Scientist: How does a nanobody cover a surface where greasy side chains lie among charged and polar ones, when burying a polar group means stripping away its water? That is the problem posed by a patch of helix, loop and strand on the Halobacterial output domain-containing protein from Salinadaptatus halalkaliphilus.

The target sequence, which may be a single domain, is: MSDPTESQSHTTTRPISERVIRAVASHEGRDPLDLEPPLYDAINPESLDALFKQDTVDGRLTFEWQGYRIDVTADGSVDLTKR

The starting nanobody is: DVQLVESGGGLVQAGGSLRLSCAASGFTDDNGVMYWGRQAPGKGREWVSGIILPNGGKAYASSVKGRFTISRDNAKNTLYLQMNNLKPEDTALYYCVKLPLERLDDYGVFRVNDYWGQGTQVTVSS

Structure prediction before any mutation:
Amino acid sequence: MSDPTESQSHTTTRPISERVIRAVASHEGRDPLDLEPPLYDAINPESLDALFKQDTVDGRLTFEWQGYRIDVTADGSVDLTKR
Amino acid sequence: DVQLVESGGGLVQAGGSLRLSCAASGFTDDNGVMYWGRQAPGKGREWVSGIILPNGGKAYASSVKGRFTISRDNAKNTLYLQMNNLKPEDTALYYCVKLPLERLDDYGVFRVNDYWGQGTQVTVSS
């Protein structure tokens, strides 16, 4: 029987807040868990995730965190502009 | 126990401006999401603009970006929508919604009660 750990985990749909964290961490070359200050200092992550669960067709949110201007769209796209 | 009352609608010529207000009462927390939606005659509801409380970001539908500005007076618990350069296609019943976000259990279930105002009519004539 094959080793169970050989199964590829499938990428699940990530919450918008997690996509933001990962985008910044990737751009900084850092572990997401090591980002300072944490996302919740800039924006409530649960509220961020709920904003776009309302079947928003083309909404766009802009905020700042970690020295970035962060633009998030309803389709889950995250754009970073270093400030 | 949250009550939302919209005002400021009316009849306006294309190119004109209106400022909508949504007075909220019964808040115990200053969290979650507030947004404006609209519904034109014979159409489905359309999300217009939202704000993450208390001082989070602001979001806009592409159809209103650059013309509409959402804001909130935290001291008065009042949400505003400044609408400039109005077009006939902006004609709709505009309503505000509050989405309080509270975790209900350890399984990640959130409170999903939405609070809705009755709406205020905006009519834009050519």

Colleague: Every structure and outcome here is computed, and none is measured in an assay. Numbering runs sequentially along each chain, without an antibody scheme. Each design is compared with its parent, the best one so far.

Scientist: What is the expected binding outcome of V33Y with A59Q in the nanobody?

Colleague: Probably much weaker binding. In the parent, V33 in CDR1 rests against the target's S47 and L51, and A59 in CDR2 meets the target's L61. The new design cannot be placed reliably. Both swaps add bulk and polarity where small nonpolar groups sat, so either could be responsible.

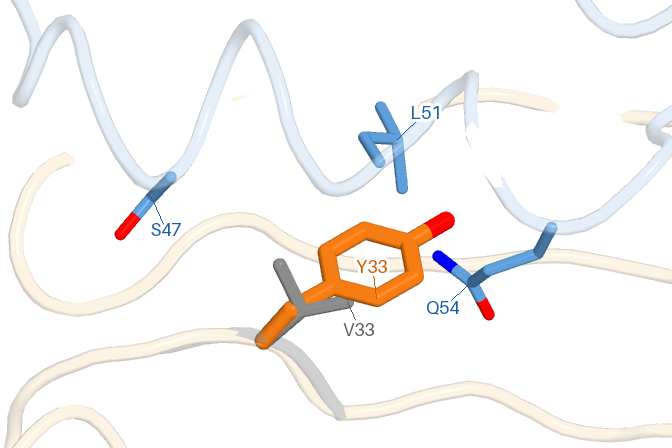
V33Y laid onto the parent's pose, with the old side chain gray, the new one orange, and target residues S47, L51 and Q54 blue. Dashes in these pictures mark polar contacts in a single prediction; the text follows the consensus of the predictions, so the two can differ.

Scientist: Does F110L make this binder stickier?

Colleague: No, it is predicted to be about equally sticky. F110 in CDR3 leans on the target's E46, whereas leucine finds no lasting partner. The binder's W47 also loses touch with the target's G59. Apparently neither contact contributes much, and the parent stays.

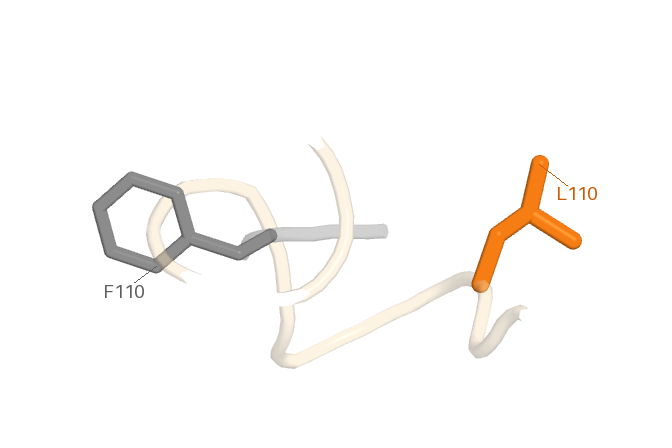
F110L, with the old binder laid onto the new pose and no target residue close enough to draw.

Scientist: Is V33T likely to make it stickier?

Colleague: No, it is predicted to be less sticky, with no dependable pose. Threonine has nearly valine's shape but trades a methyl for a hydroxyl. That suggests the spot against the target's S47 and L51 prefers a nonpolar group, even when the size fits.

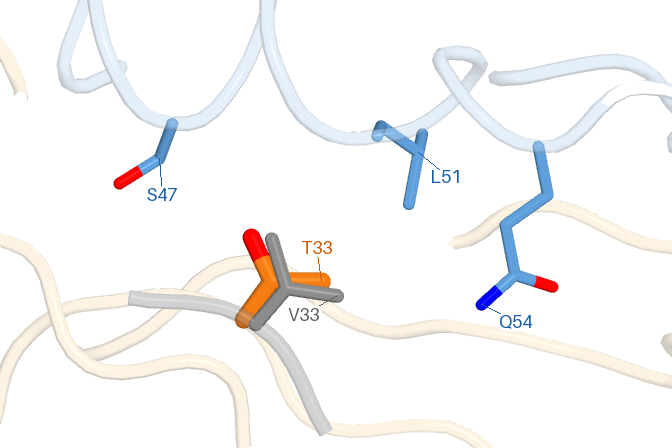
V33T near target residues S47, L51 and Q54.

Scientist: If we swap in I52Q, does the binder hold on any differently?

Colleague: Yes, its predicted hold is far weaker. I52 in CDR2 nestles among the target's I43, S47, L48 and L51, a largely hydrophobic cluster. With glutamine, no clear binding arrangement emerges. An amide buried there would probably give up water without finding enough hydrogen bond partners.

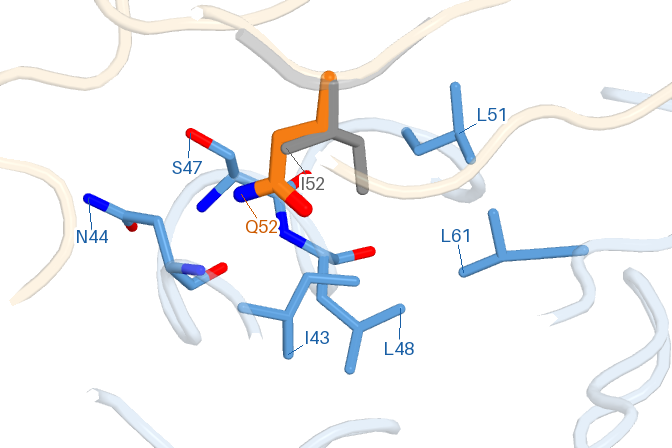
I52Q laid onto the parent's pose, near target residues I43, S47, L48, L51 and L61.

Scientist: Does the design with V33P and F110P retain less affinity than the parent?

Colleague: Yes, it is expected to retain less, and its position on the target is uncertain. The swaps replace the valine touching the target's S47 and L51 and the ring touching its E46. Proline restricts the backbone and removes an amide hydrogen, so either loop might be reshaped. This pair cannot tell us which.

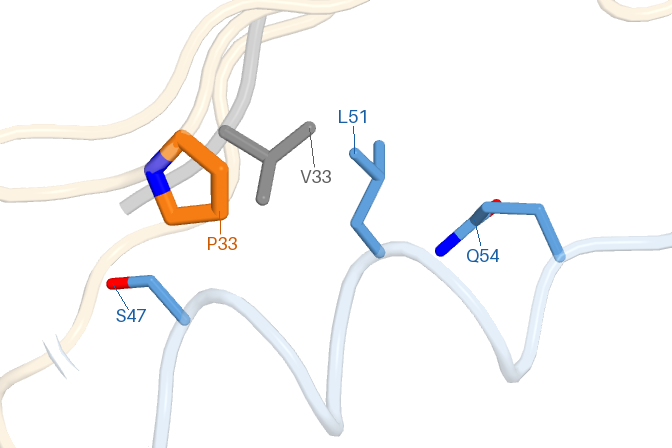
V33P near target residues S47, L51 and Q54.

Scientist: What do we expect from Y35D with L101P?

Colleague: Probably diminished binding. Y35 in CDR1 only grazes the target's Q54, while L101 in CDR3 lies against its S47 and A50. The design has no trustworthy pose. Aspartate brings a negative charge toward an acidic protein, and proline could bend CDR3, but the effects are not separated.

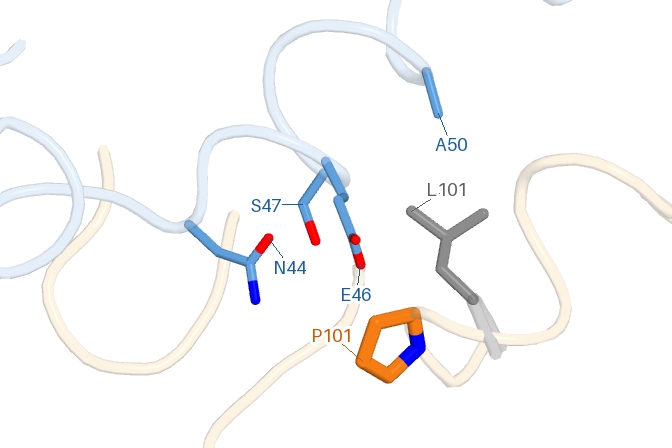
L101P near target residues N44, E46, S47 and A50.

Scientist: Do V33F and L101S together make it stickier?

Colleague: No, the prediction is much less sticky, without a settled pose. Both original residues touch the target helix around S47. Phenylalanine may crowd that surface, while serine removes the nonpolar cover that leucine gave the target's A50. Either or both could matter.

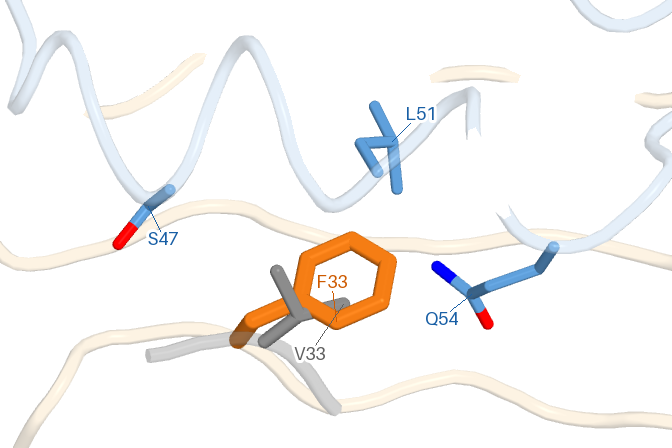
V33F laid onto the parent's pose, near target residues S47, L51 and Q54.

Scientist: Is G32R with Y35L likely to be stickier?

Colleague: No, likely less sticky, and the modelled placement is unreliable. These CDR1 residues merely brush the target, G32 at S47 and Y35 at Q54, so lost contacts explain little. Replacing a flexible glycine or an aromatic ring might disturb the nanobody's own shape.

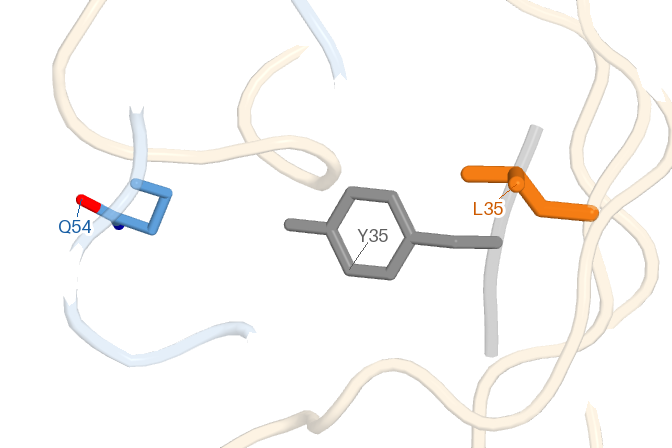
Y35L near target residue Q54.

Scientist: With V33M alone, does the hold change?

Colleague: Yes, it is predicted to lose much of its hold, and no convincing pose remains. Methionine is nonpolar like valine but reaches farther. Taken with the tyrosine and phenylalanine designs, this suggests limited room against the target's S47 and L51. Being greasy does not seem to be enough.

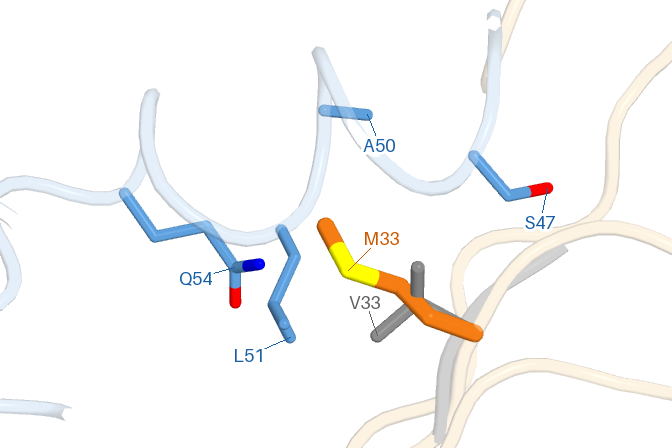
V33M laid onto the parent's pose, near target residues S47, A50, L51 and Q54.

Scientist: Does G57I retain less affinity than the parent?

Colleague: No, it is predicted to hold more. G57 in CDR2 has no side chain and hardly reaches the target's I43, L61 and T62. Isoleucine settles against I43, L61 and F63, plausibly covering hydrophobic surface that was left open. Elsewhere, the binder's D114 gains a salt bridge with the target's K53. This design becomes the parent.

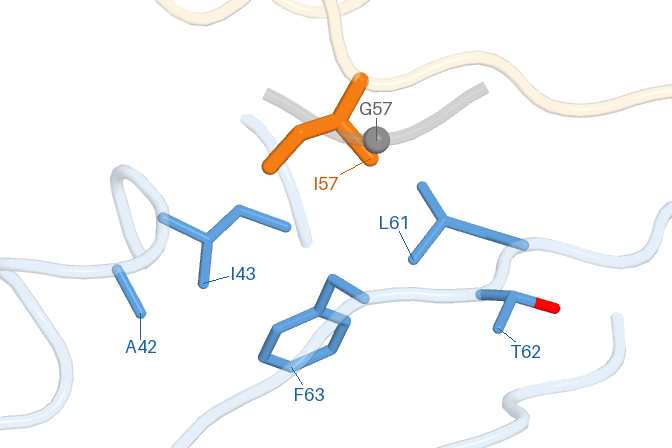
G57I near target residues A42, I43, L61, T62 and F63.

Scientist: What is the expected outcome of A59Q by itself?

Colleague: Probably much poorer binding. In this parent, A59 tucks its methyl against the target's F52 and L61. Glutamine leaves no reliable pose, perhaps because a long polar side chain cannot fit there. This swap could have been enough to hurt the first design too, although that had a different parent.

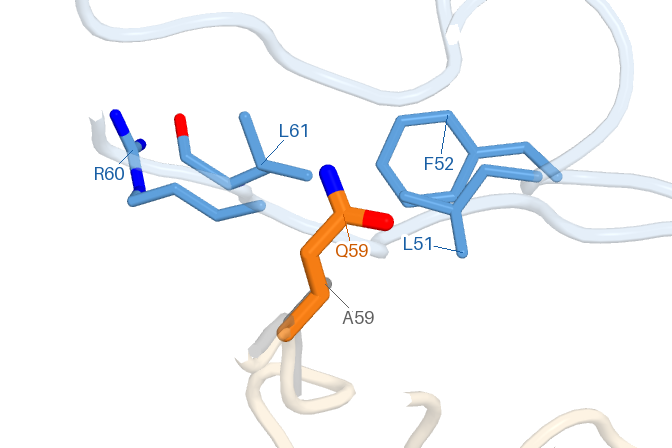
A59Q laid onto the parent's pose, near target residues L51, F52, R60 and L61.

Scientist: Does V33P with K58D make the binder stickier?

Colleague: Yes, it is predicted to be stickier, and both swaps enter the parent. P33 keeps valine's contact with the target's S47 but loses the one with L51. In CDR2, D58 skims the target's R60, L61 and T62, just as lysine did. These contacts don't explain the gain. Proline might steady CDR1, or aspartate might sit more comfortably near the positive R60, but neither swap is tested alone. Proline at 33 is at least tolerated here, unlike in the design pairing it with F110P.

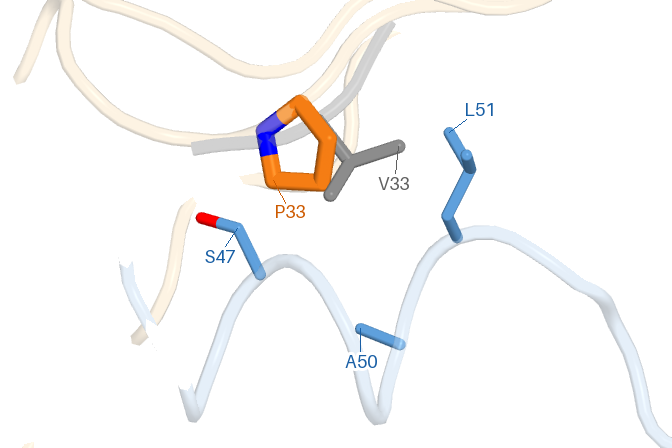
V33P near target residues S47, A50 and L51.

Scientist: Are L99V and R103Y likely to make it stickier?

Colleague: Yes, likely stickier, so both CDR3 swaps are carried forward. Position 99 only grazes the target's A50 and K53, before and after. R103 formed a salt bridge with the target's E46 in the starting design, but it has no persistent contact in this parent, and neither does tyrosine. Instead, the binder's P33 gains contact with the target's A50 and L51. The pair may help indirectly by letting CDR1 sit closer.

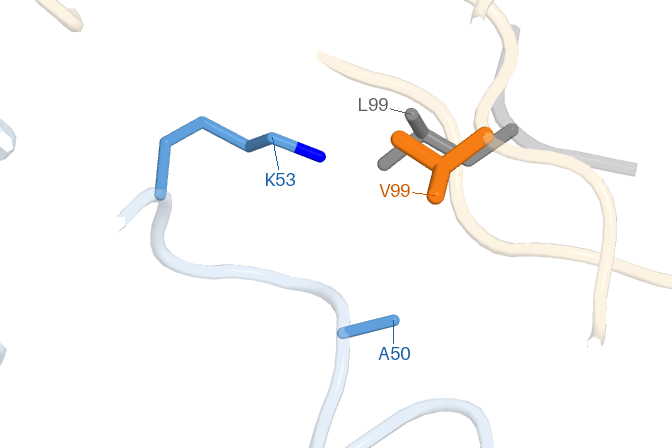
L99V near target residues A50 and K53.

Scientist: If we swap in A59P, does it hold on any differently?

Colleague: Yes, the computed hold is far weaker, with no credible pose. Alanine's fit against the target's F52 and L61 is again at stake. Proline is nonpolar, but its ring takes more room and could distort the backbone beside the binder's Y60, which hydrogen bonds to the backbone of the target's R60. Both proline and glutamine point to a tight site.

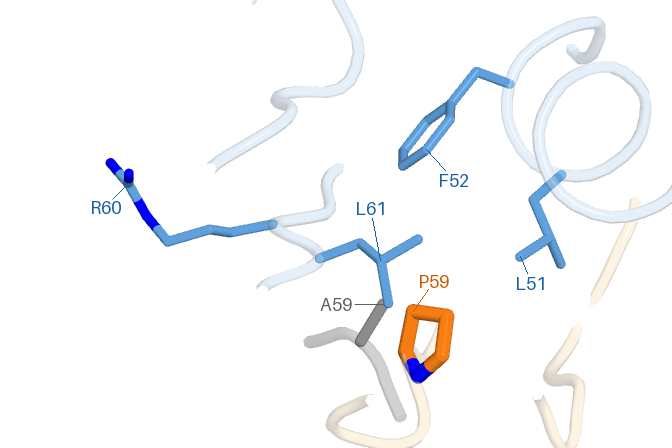
A59P laid onto the parent's pose, near target residues L51, F52, R60 and L61.

Scientist: Does N31T retain less affinity than the parent?

Colleague: No, it is expected to retain about the same. N31 in CDR1 makes only glancing contact with the target's S47, and T31 forms a backbone hydrogen bond to it. Such a bond may simply replace one made with water. The swap is not kept.

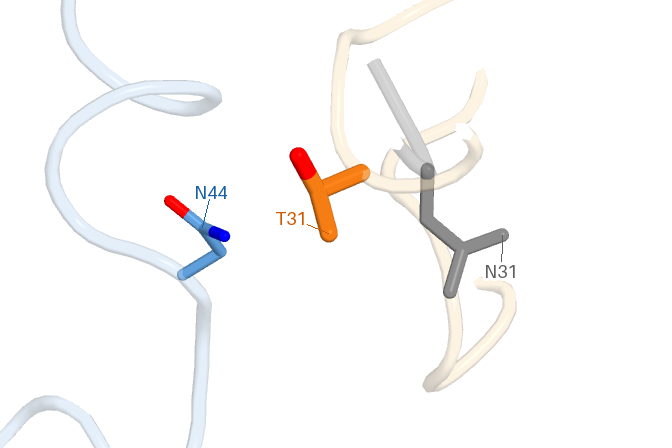
N31T near target residue N44.

Scientist: What is the expected outcome of P33I with L53M?

Colleague: Probably greatly diminished binding. I33 touches the target's S47, A50 and L51, as proline does. In CDR2, L53 brushes the target's N44 and S47, and methionine brushes only S47. The binder's L101 gains contact with S47, but its W47 loses a hydrogen bond to the backbone of the target's L51, and its I52 loses contact with the target's L48. The larger isoleucine might nudge the interface out of place, though methionine could also be responsible.

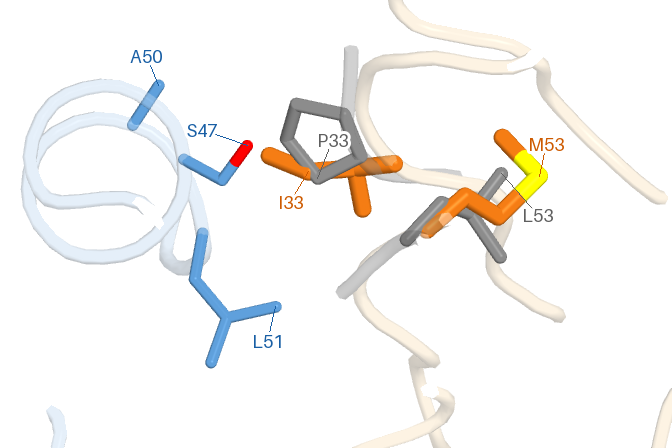
P33I and L53M near target residues S47, A50 and L51.

Scientist: Does Y35Q make it stickier?

Colleague: No, it is predicted to be less sticky. The binder's Y35 now lies against the target's K53. Glutamine trades that for a hydrogen bond to the backbone of the target's L51, while the binder's A59 loses contact with the target's F52. The new bond apparently does not repay the lost packing. The aspartate and leucine designs also fit a preference for the ring, although each carried another swap.

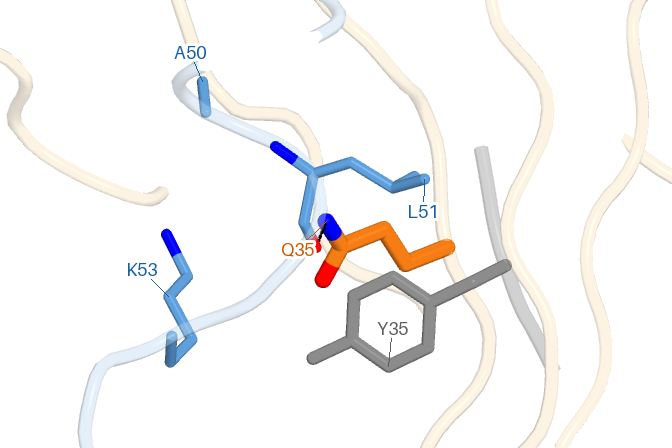
Y35Q near target residues A50, L51 and K53.

Scientist: Which design is best overall?

Colleague: The one carrying V33P, G57I, K58D, L99V and R103Y. It is predicted to bind far better than the start, with a confidently modelled interface.

Its sequence is: DVQLVESGGGLVQAGGSLRLSCAASGFTDDNGPMYWGRQAPGKGREWVSGIILPNGIDAYASSVKGRFTISRDNAKNTLYLQMNNLKPEDTALYYCVKVPLEYLDDYGVFRVNDYWGQGTQVTVSS

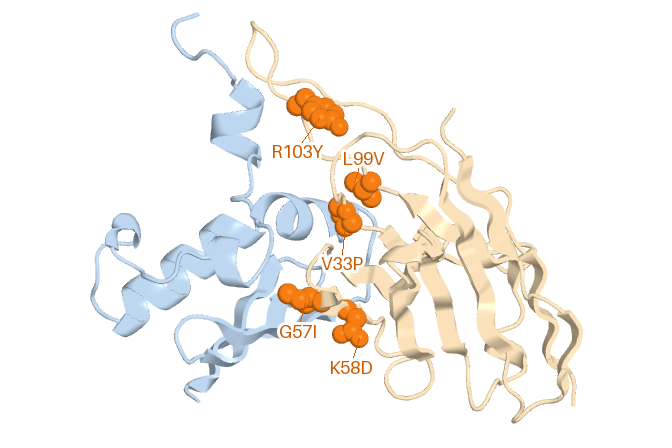
The final complex, with the target pale blue, the binder pale orange, and side chains that differ from the start as orange spheres.

Scientist: So what does this target want from a binder?

Colleague: The predictions favor close nonpolar packing from CDR2. The binder's I52 and I57 cover the target's I43, L48, L51, L61 and F63, and its small A59 fits against F52 and L61. In CDR1, they favor a compact nonpolar residue at 33 against the target helix, with proline in the best design, and tyrosine at 35 against the target's K53.

The framework contributes as well, though its residues are never swapped. The binder's W47 lies over the target's L51, F52, T56 and G59 and hydrogen bonds to the L51 backbone. The binder's Y60 pairs backbones with the target's R60, and its S62 hydrogen bonds to the target's D58. From CDR3, L101 touches the target's E46 and D114 forms a salt bridge with its K53.

The predictions argue against long or polar side chains at binder position 33, glutamine at 52 or 35, and glutamine or proline at 59. They favor filling open hydrophobic space without crowding the snug spots, and an added hydrogen bond alone does not promise a gain.